Q: The target is the ribonuclease P protein component from a Chloroflexota bacterium: MPAFPTLRRRADFEAVVRSGSVSATRLLVLRARRTEGPTTRIGLATPASLGGAVERNRVRRRMRELVRARHGEMGAGWDLLMIMKPAAAAATYAELGAVLDSALARAGVLGE

The binder is a nanobody that starts as: EVQLVESGGGLVQAGGSLRLSCVASGIIIDSGSTAWYRQPPGNERDWVATITRKLTVYADSVKGRFTVSRDNAKNTLYLQMNSLEPEDTATYYCWDNRNGIWGQGTLVTVSS

The predicted pose of the binder on its target:
């Protein structure tokens, strides 16, 4: 399956941090910035506070799977930055999915 | 022209139930993402629930008490509100993501 579009440039990350809306949850913070682009691009951050490399990679892999499953329901014209909180390392896959859905809905990103 | 019109608001006692309606014209409501938001007196507008073609998502504060649904034949979005609490007092707004359009709102007052 093809990957979803990602945030690549430092300037794009910085723009989302500087001017994006914030939807905080127990497991992640979603920063969402409206763009004029044809797609929605995703950045995923797994800070060191989450745990060691094994824990961070596991969370990253699970979140990439959850995002891929939902990307088709996201509206066009968003840059999203998802910053994982330490509690995400102990969360179930279902909990991560529910929190992601709540954050996307609250931010107005789900548009189909 | 595209329009969303909310109705069904009113005064209700704590523990009671109320059903809000949002009638859409100029769009087909089941083709995308629609949502309920609310604005408590003196506070910012806050997200309540979102329905898409595949997902139904609720704010934690209303889970288990509120149910969003759509009636395709009537081009109408509903919010069933049960076990109402004084904290649910707000003006409730319907929102359509694709067109970026809000309704005018319907006032719900929950008395103790």
């Amino acid at each position: 399956m093809p990957a979803f579009p990602t945030l690549r440039r430092r300037a794009d990350f910085e723009a989302v941090v500087r001017s994006g809306s914030v939807s905080a949850t127990r497991l992640l913070v979603l920063r969402a910035r409206r763009t004029e682009g044809p797609t929605t691009r995703i950045g995923l951050a797994t800070p060191a506070s989450l745990g060691g490399a094994v824990e961070r990679n596991r969370v990253r892999r699970r979140m990439r799977e959850l995002v891929r499953a939902r990307h088709g329901e996201m509206g066009a014209g968003w840059d999203l930055l998802m910053i994982m909180k330490p509690a995400a390392a102990a969360a179930t896959y279902a909990e991560l999915g529910a929190v992601l859905d709540s954050a996307l809905a609250r931010a107005g990103v789900l548009g189909e | 022209e595209v329009q969303l019109v909310e109705s069904g608001g009113g005064l209700v006692q704590a523990g009671g139930s109320l059903r809000l309606s949002c009638v859409a014209s100029g769009i087909i409501i089941d083709s995308g993402s629609t949502a309920w938001y609310r604005q408590p007196p003196g506070n910012e507008r806050d997200w309540v629930a979102t329905i898409t073609r595949k997902l139904t998502v609720y704010a934690d504060s209303v889970k288990g008490r509120f149910t969003v649904s759509r009636d395709n034949a009537k081009n109408t979005l509903y919010l069933q509100m049960n076990s109402l609490e004084p904290e649910d007092t707000a003006t409730y707004y319907c929102w359509d993501n694709r067109n970026g359009i809000w309704g005018q709102g319907t006032l719900v007052t929950v008395s103790s």

How does it sit?

A: Binder W47, in the framework, rests on target A105 and R106, while V57, in CDR2, lies against D101, S102 and A105 of the same helix. Binder K54 meets target E73. At the target's tail, binder S33 hydrogen-bonds to the L110 backbone, and both S33 and N97 touch G111. Numbering is sequential along each chain.

All structures and outcomes here are model predictions, untested by experiment. Swaps are always in the binder, and carry forward only when a variant beats the working design, the best so far.

Q: T50 grazes target A105, R53 grazes E112, and N97, in CDR3, touches G111. What's the predicted effect of T50->I, R53->W and N97->H on binding?

A: Negative. No reliable pose emerges, and the three swaps can't be judged separately.

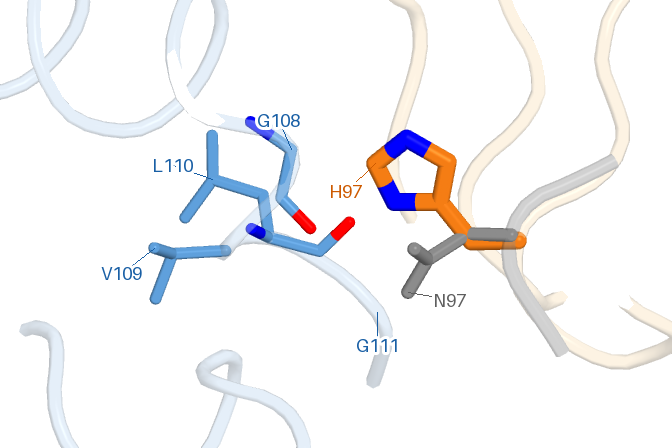
N97->H overlaid on the earlier pose near target G108 to G111, with old side chain gray, new orange and target blue. In every panel, a dashed line is a polar contact in that particular model; a bond that most other predictions lack is treated as absent in the text.

Q: Does N97->I alone, against target G111, gain or lose predicted affinity?

A: It loses affinity, and its placement is uncertain. Isoleucine lacks asparagine's polar amide, which may matter in this particular design.

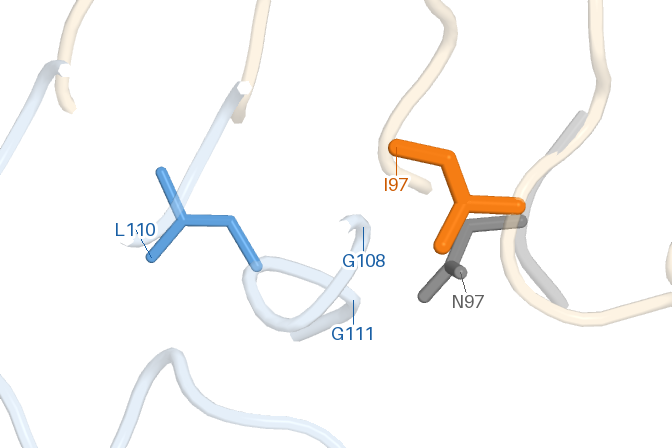
N97->I overlaid on the earlier pose near target G108, L110 and G111.

Q: V57 lies on the target helix and N97 on G111. What's the predicted verdict on V57->E with N97->H?

A: Unfavorable: weaker binding, with no dependable pose. Glutamate could repel target D101, though histidine may also contribute.

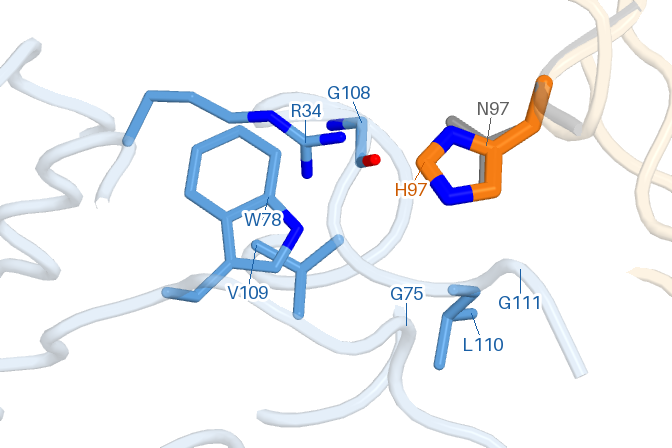
N97->H overlaid on the earlier pose near target G108 to G111.

Q: Is V57->Y alone, against target D101, S102 and A105, expected to harm or help the complex?

A: Harm it. The model can't place the binder convincingly, perhaps because the ring is too bulky for valine's spot.

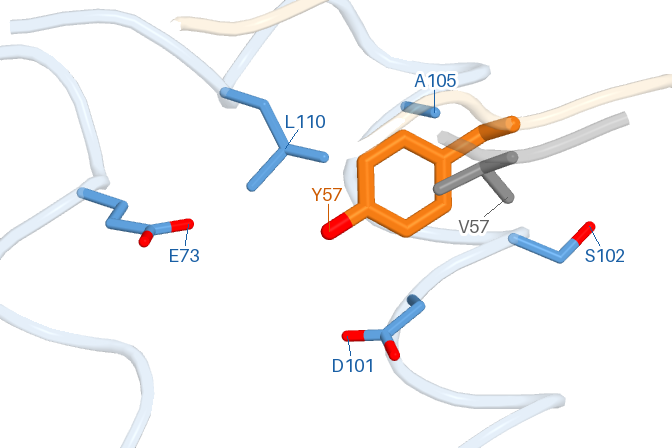
V57->Y beside target D101, S102 and A105.

Q: S33, in CDR1, hydrogen-bonds to target L110 and touches G111. Tell me whether S33->P affects predicted binding.

A: It seems to: binding weakens and the pose is unresolved. Proline restricts the backbone and lacks its NH, possibly spoiling the fit to the tail.

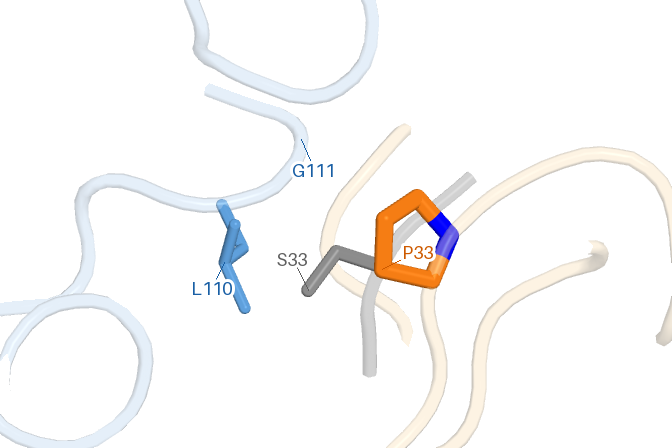
S33->P beside target L110 and G111.

Q: In CDR2, T52 brushes target E73, L110 and E112, and Y58 brushes S102. Is T52->G with Y58->S predicted to outperform the working design?

A: No, it underperforms, without a clear pose. Both swaps shrink side chains, which might remove support for the loop.

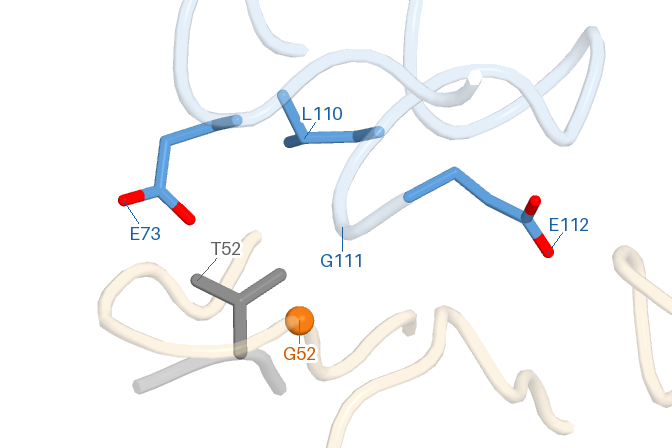
T52->G near target E73, L110 and E112.

Q: G32 skims target G111 and E112, and V57 sits on the helix. What's the modelled effect of G32->R with V57->L?

A: Negative, with doubtful docking. Either larger side chain could crowd the interface.

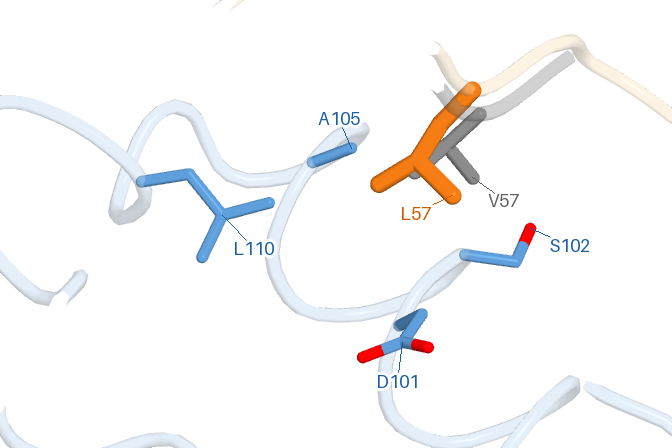
V57->L beside target D101, S102 and A105.

Q: G32 and R53 lightly touch the target's tail, and K54 meets E73. Does combining G32->A, R53->F and K54->N gain or lose computed affinity?

A: It loses affinity and has no trustworthy pose. Removing two positive charges near target glutamates is a plausible cause.

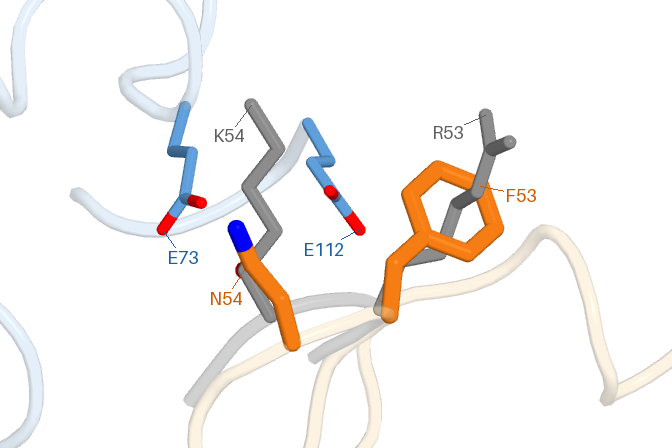
R53->F and K54->N overlaid on the earlier pose near target E73 and E112.

Q: Back at the target G111 contact, what's the predicted verdict on N97->F?

A: Unfavorable, with no settled placement. A rigid aromatic ring may fit poorly against this stretch of backbone.

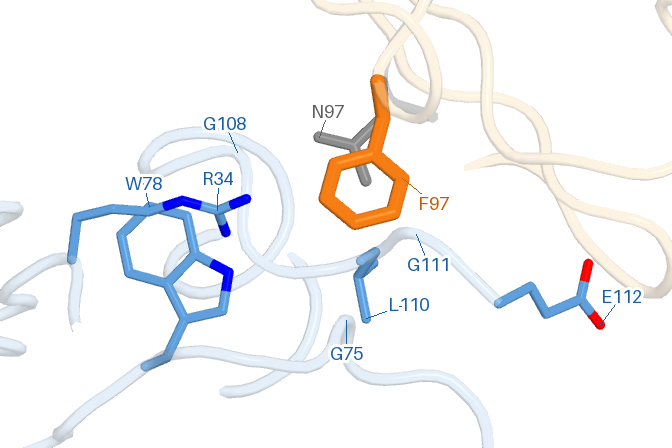
N97->F overlaid on the earlier pose near target G108, L110 and G111.

Q: S33 bonds to target L110, and both it and N97 touch G111. Is S33->A with N97->Q harmful or helpful in the model?

A: Harmful, and the pose is uncertain. Two tail contacts change together, so this variant alone can't assign blame.

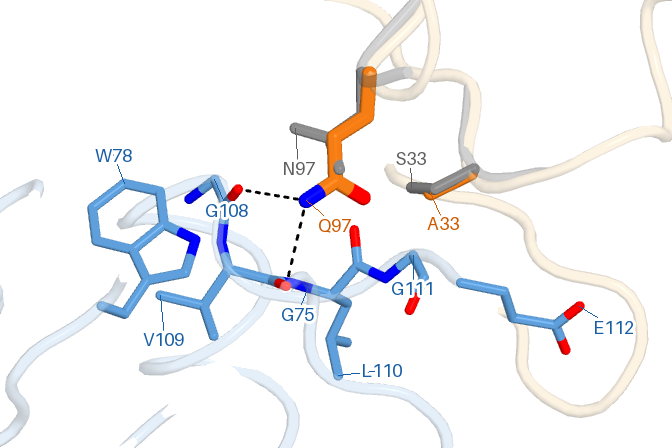
S33->A and N97->Q beside target G108 to E112.

Q: R53 skirts target E112, and N97 meets G111. Does R53->K with N97->M affect expected binding?

A: It seems to weaken it, leaving no reliable arrangement. Lysine keeps the positive charge, so that alone is apparently insufficient.

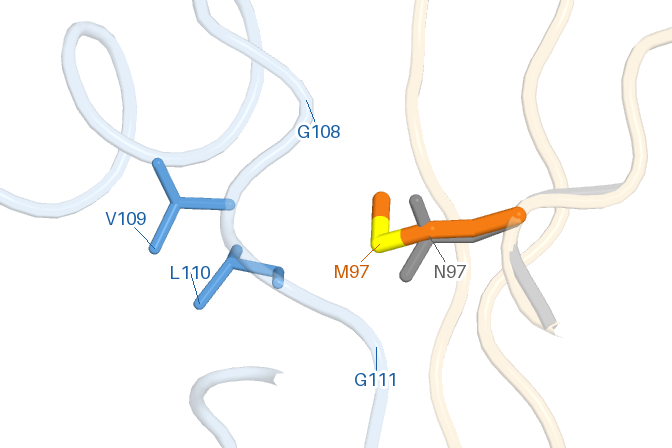
N97->M overlaid on the earlier pose near target G108 to G111.

Q: T52 and L55 graze target E73 and L110, among others, and R98 grazes E112. Does T52->K with L55->M and R98->Y outperform the working design?

A: No, it's predicted to underperform, with unclear docking. Such faint starting contacts don't explain why.

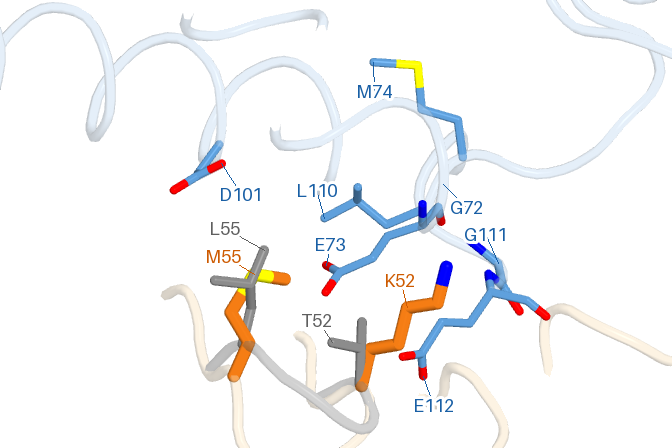
T52->K and L55->M overlaid on the earlier pose near target E73, D101 and L110.

Q: S33 bonds to target L110, and R53 brushes E112. What's the predicted effect of S33->N with R53->Y?

A: Negative, with no convincing pose. Asparagine may crowd the tail, or the lost charge may matter.

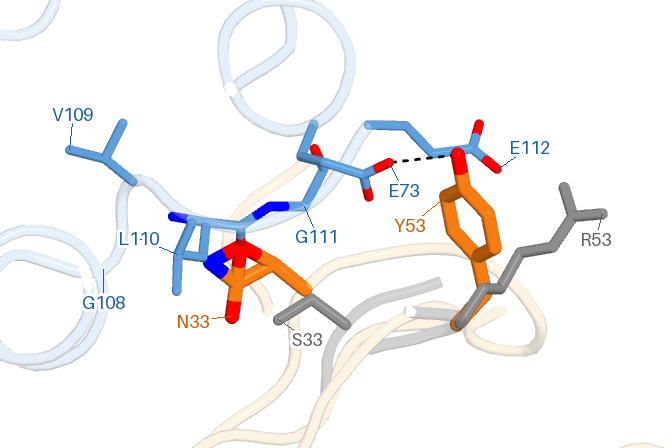
S33->N and R53->Y near target L110, G111 and E112.

Q: T52 and L55 both skim target E73 and L110, and L55 also reaches D101. Does T52->S with L55->K gain or lose modelled affinity?

A: It loses affinity, and the pose is doubtful. Lysine would seem to suit these acidic neighbors, but its effect can't be separated from serine's.

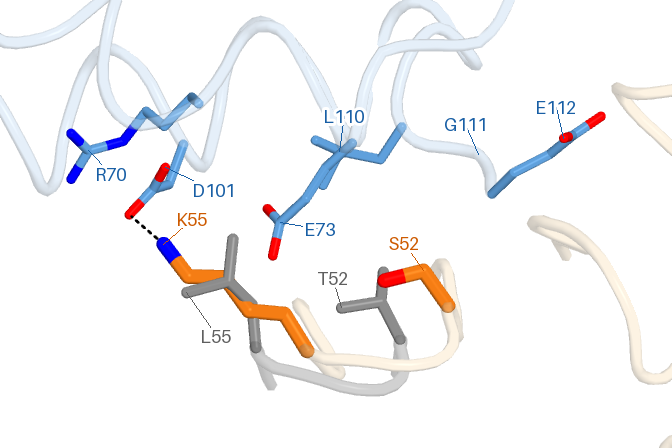
T52->S and L55->K near target E73, D101 and L110.

Q: What's the predicted verdict on R53->I alone, where arginine just reaches target E112?

A: Unfavorable, without a dependable pose. Arginine's charge and shape may count for more than its light contact suggests. The starting design remains the working design.

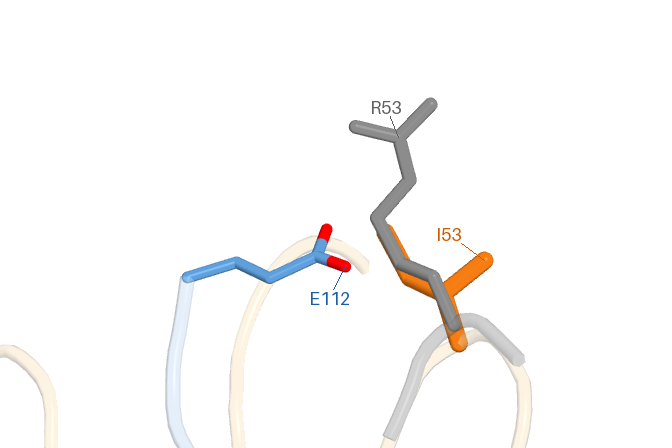
R53->I near target E112.

Q: Is S33->A alone, at the contact with target L110 and G111, predicted to be harmful or helpful?

A: Helpful, so it carries forward. The bond to target L110 goes, but A33 touches G111 and forms a backbone-to-backbone hydrogen bond with it. Binder N97 also gains a bond to the target G108 backbone. The small methyl probably lets the tail settle closer, and the earlier pairing with N97->Q now points to glutamine as the liability in that setting.

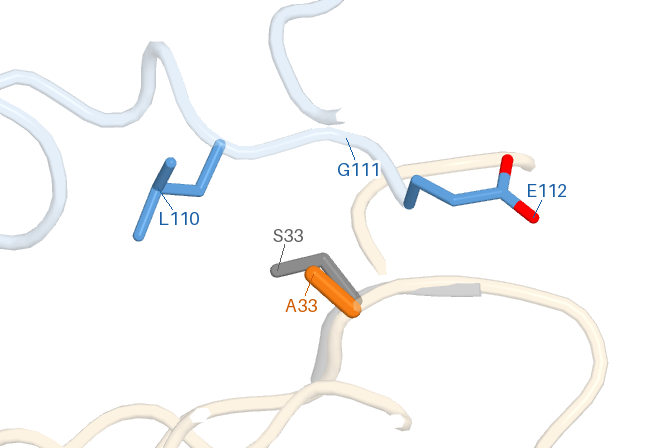
S33->A beside target L110, G111 and E112.

Q: Now L55 rests on target D101, N97 bonds to G108 and touches G111, and G100, in CDR3, has no steady contact. Tell me whether L55->R, N97->I and G100->R affect predicted binding.

A: They seem to: binding improves greatly, and all three join the working design. R55 forms salt bridges with target E73 and D101, though it also lies against the like-charged R70. I97 keeps the G111 contact but loses the G108 bond, and R100 sits near another positive residue, target R34. Elsewhere, binder D46 gains a salt bridge with target R106, while binder K54 loses one with E73.

Arginine spanning two acids is the likeliest explanation, but no variant isolates it. N97->I fared worse alone in the starting design, so its value may depend on context.

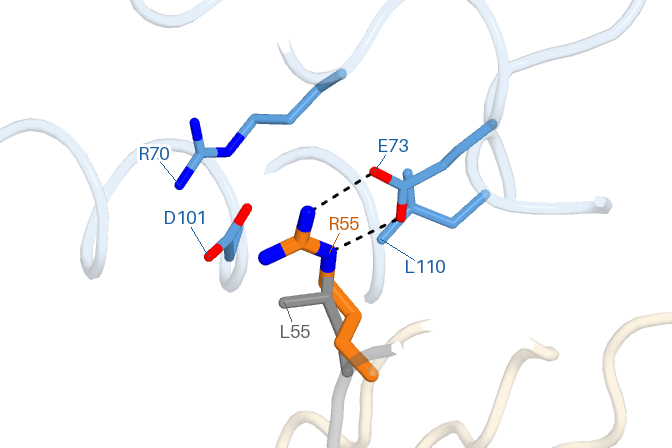
L55->R among target R70, E73, D101 and L110.

Q: I97 touches target G111, and R98 now forms a salt bridge with E112. Is I97->Q with R98->K expected to outperform the working design?

A: No, they perform about alike, so neither swap is kept. Q97 touches target G108 and hydrogen-bonds to its backbone, while K98 has no steady contact. The new bond may offset the lost salt bridge.

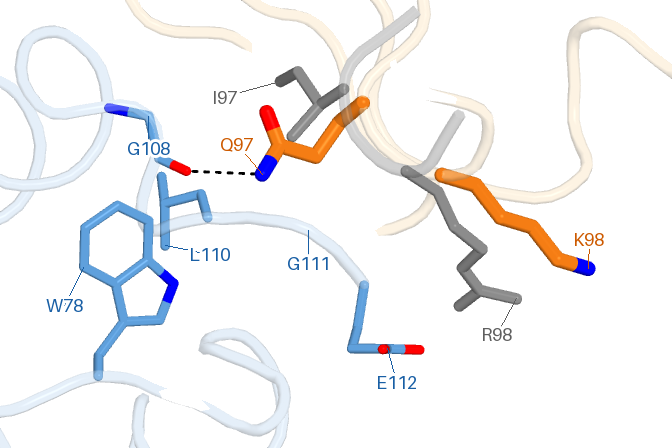
I97->Q and R98->K near target G108, G111 and E112.

Q: In CDR1, D30 has no steady target contact and G32 only brushes G111. What's the predicted effect of D30->S with G32->S?

A: Positive, and both are kept. Neither serine holds a steady target contact, so contacts don't explain the gain. Reduced negative charge or a less flexible loop might.

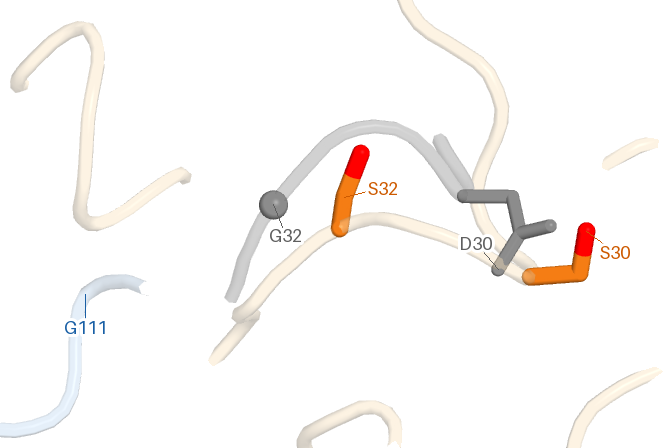
D30->S and G32->S near target G111.

Q: Which design is best overall?

A: That variant, carrying D30->S, G32->S, S33->A, L55->R, N97->I and G100->R. It has a confident modelled interface and is predicted to bind far better than the start: EVQLVESGGGLVQAGGSLRLSCVASGIIISSSATAWYRQPPGNERDWVATITRKRTVYADSVKGRFTVSRDNAKNTLYLQMNSLEPEDTATYYCWDIRNRIWGQGTLVTVSS

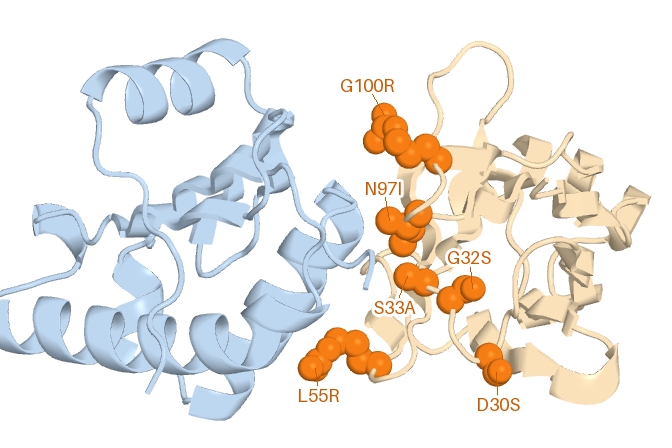
The final complex, with target pale blue, binder pale orange and changed side chains as orange spheres.

Q: What does this target want from a binder?

A: The predictions favor a small alanine at binder 33 against target G111, and compact valine at 57 beside W47 on the helix bearing A105. They also favor complementary charges: binder R55 between target E73 and D101, with K54 alongside, binder D46 at target R106, and binder R98 at target E112. In the improved design, position 97 appears to accept isoleucine or glutamine against the tail. Serines at 30 and 32 help as a pair, while R100's own contribution is unknown.

Judging from the starting design, the predictions argue against proline at 33, aromatic rings at 57 or 97, and replacing R53. Those variants lack reliable poses, so the reasons remain tentative.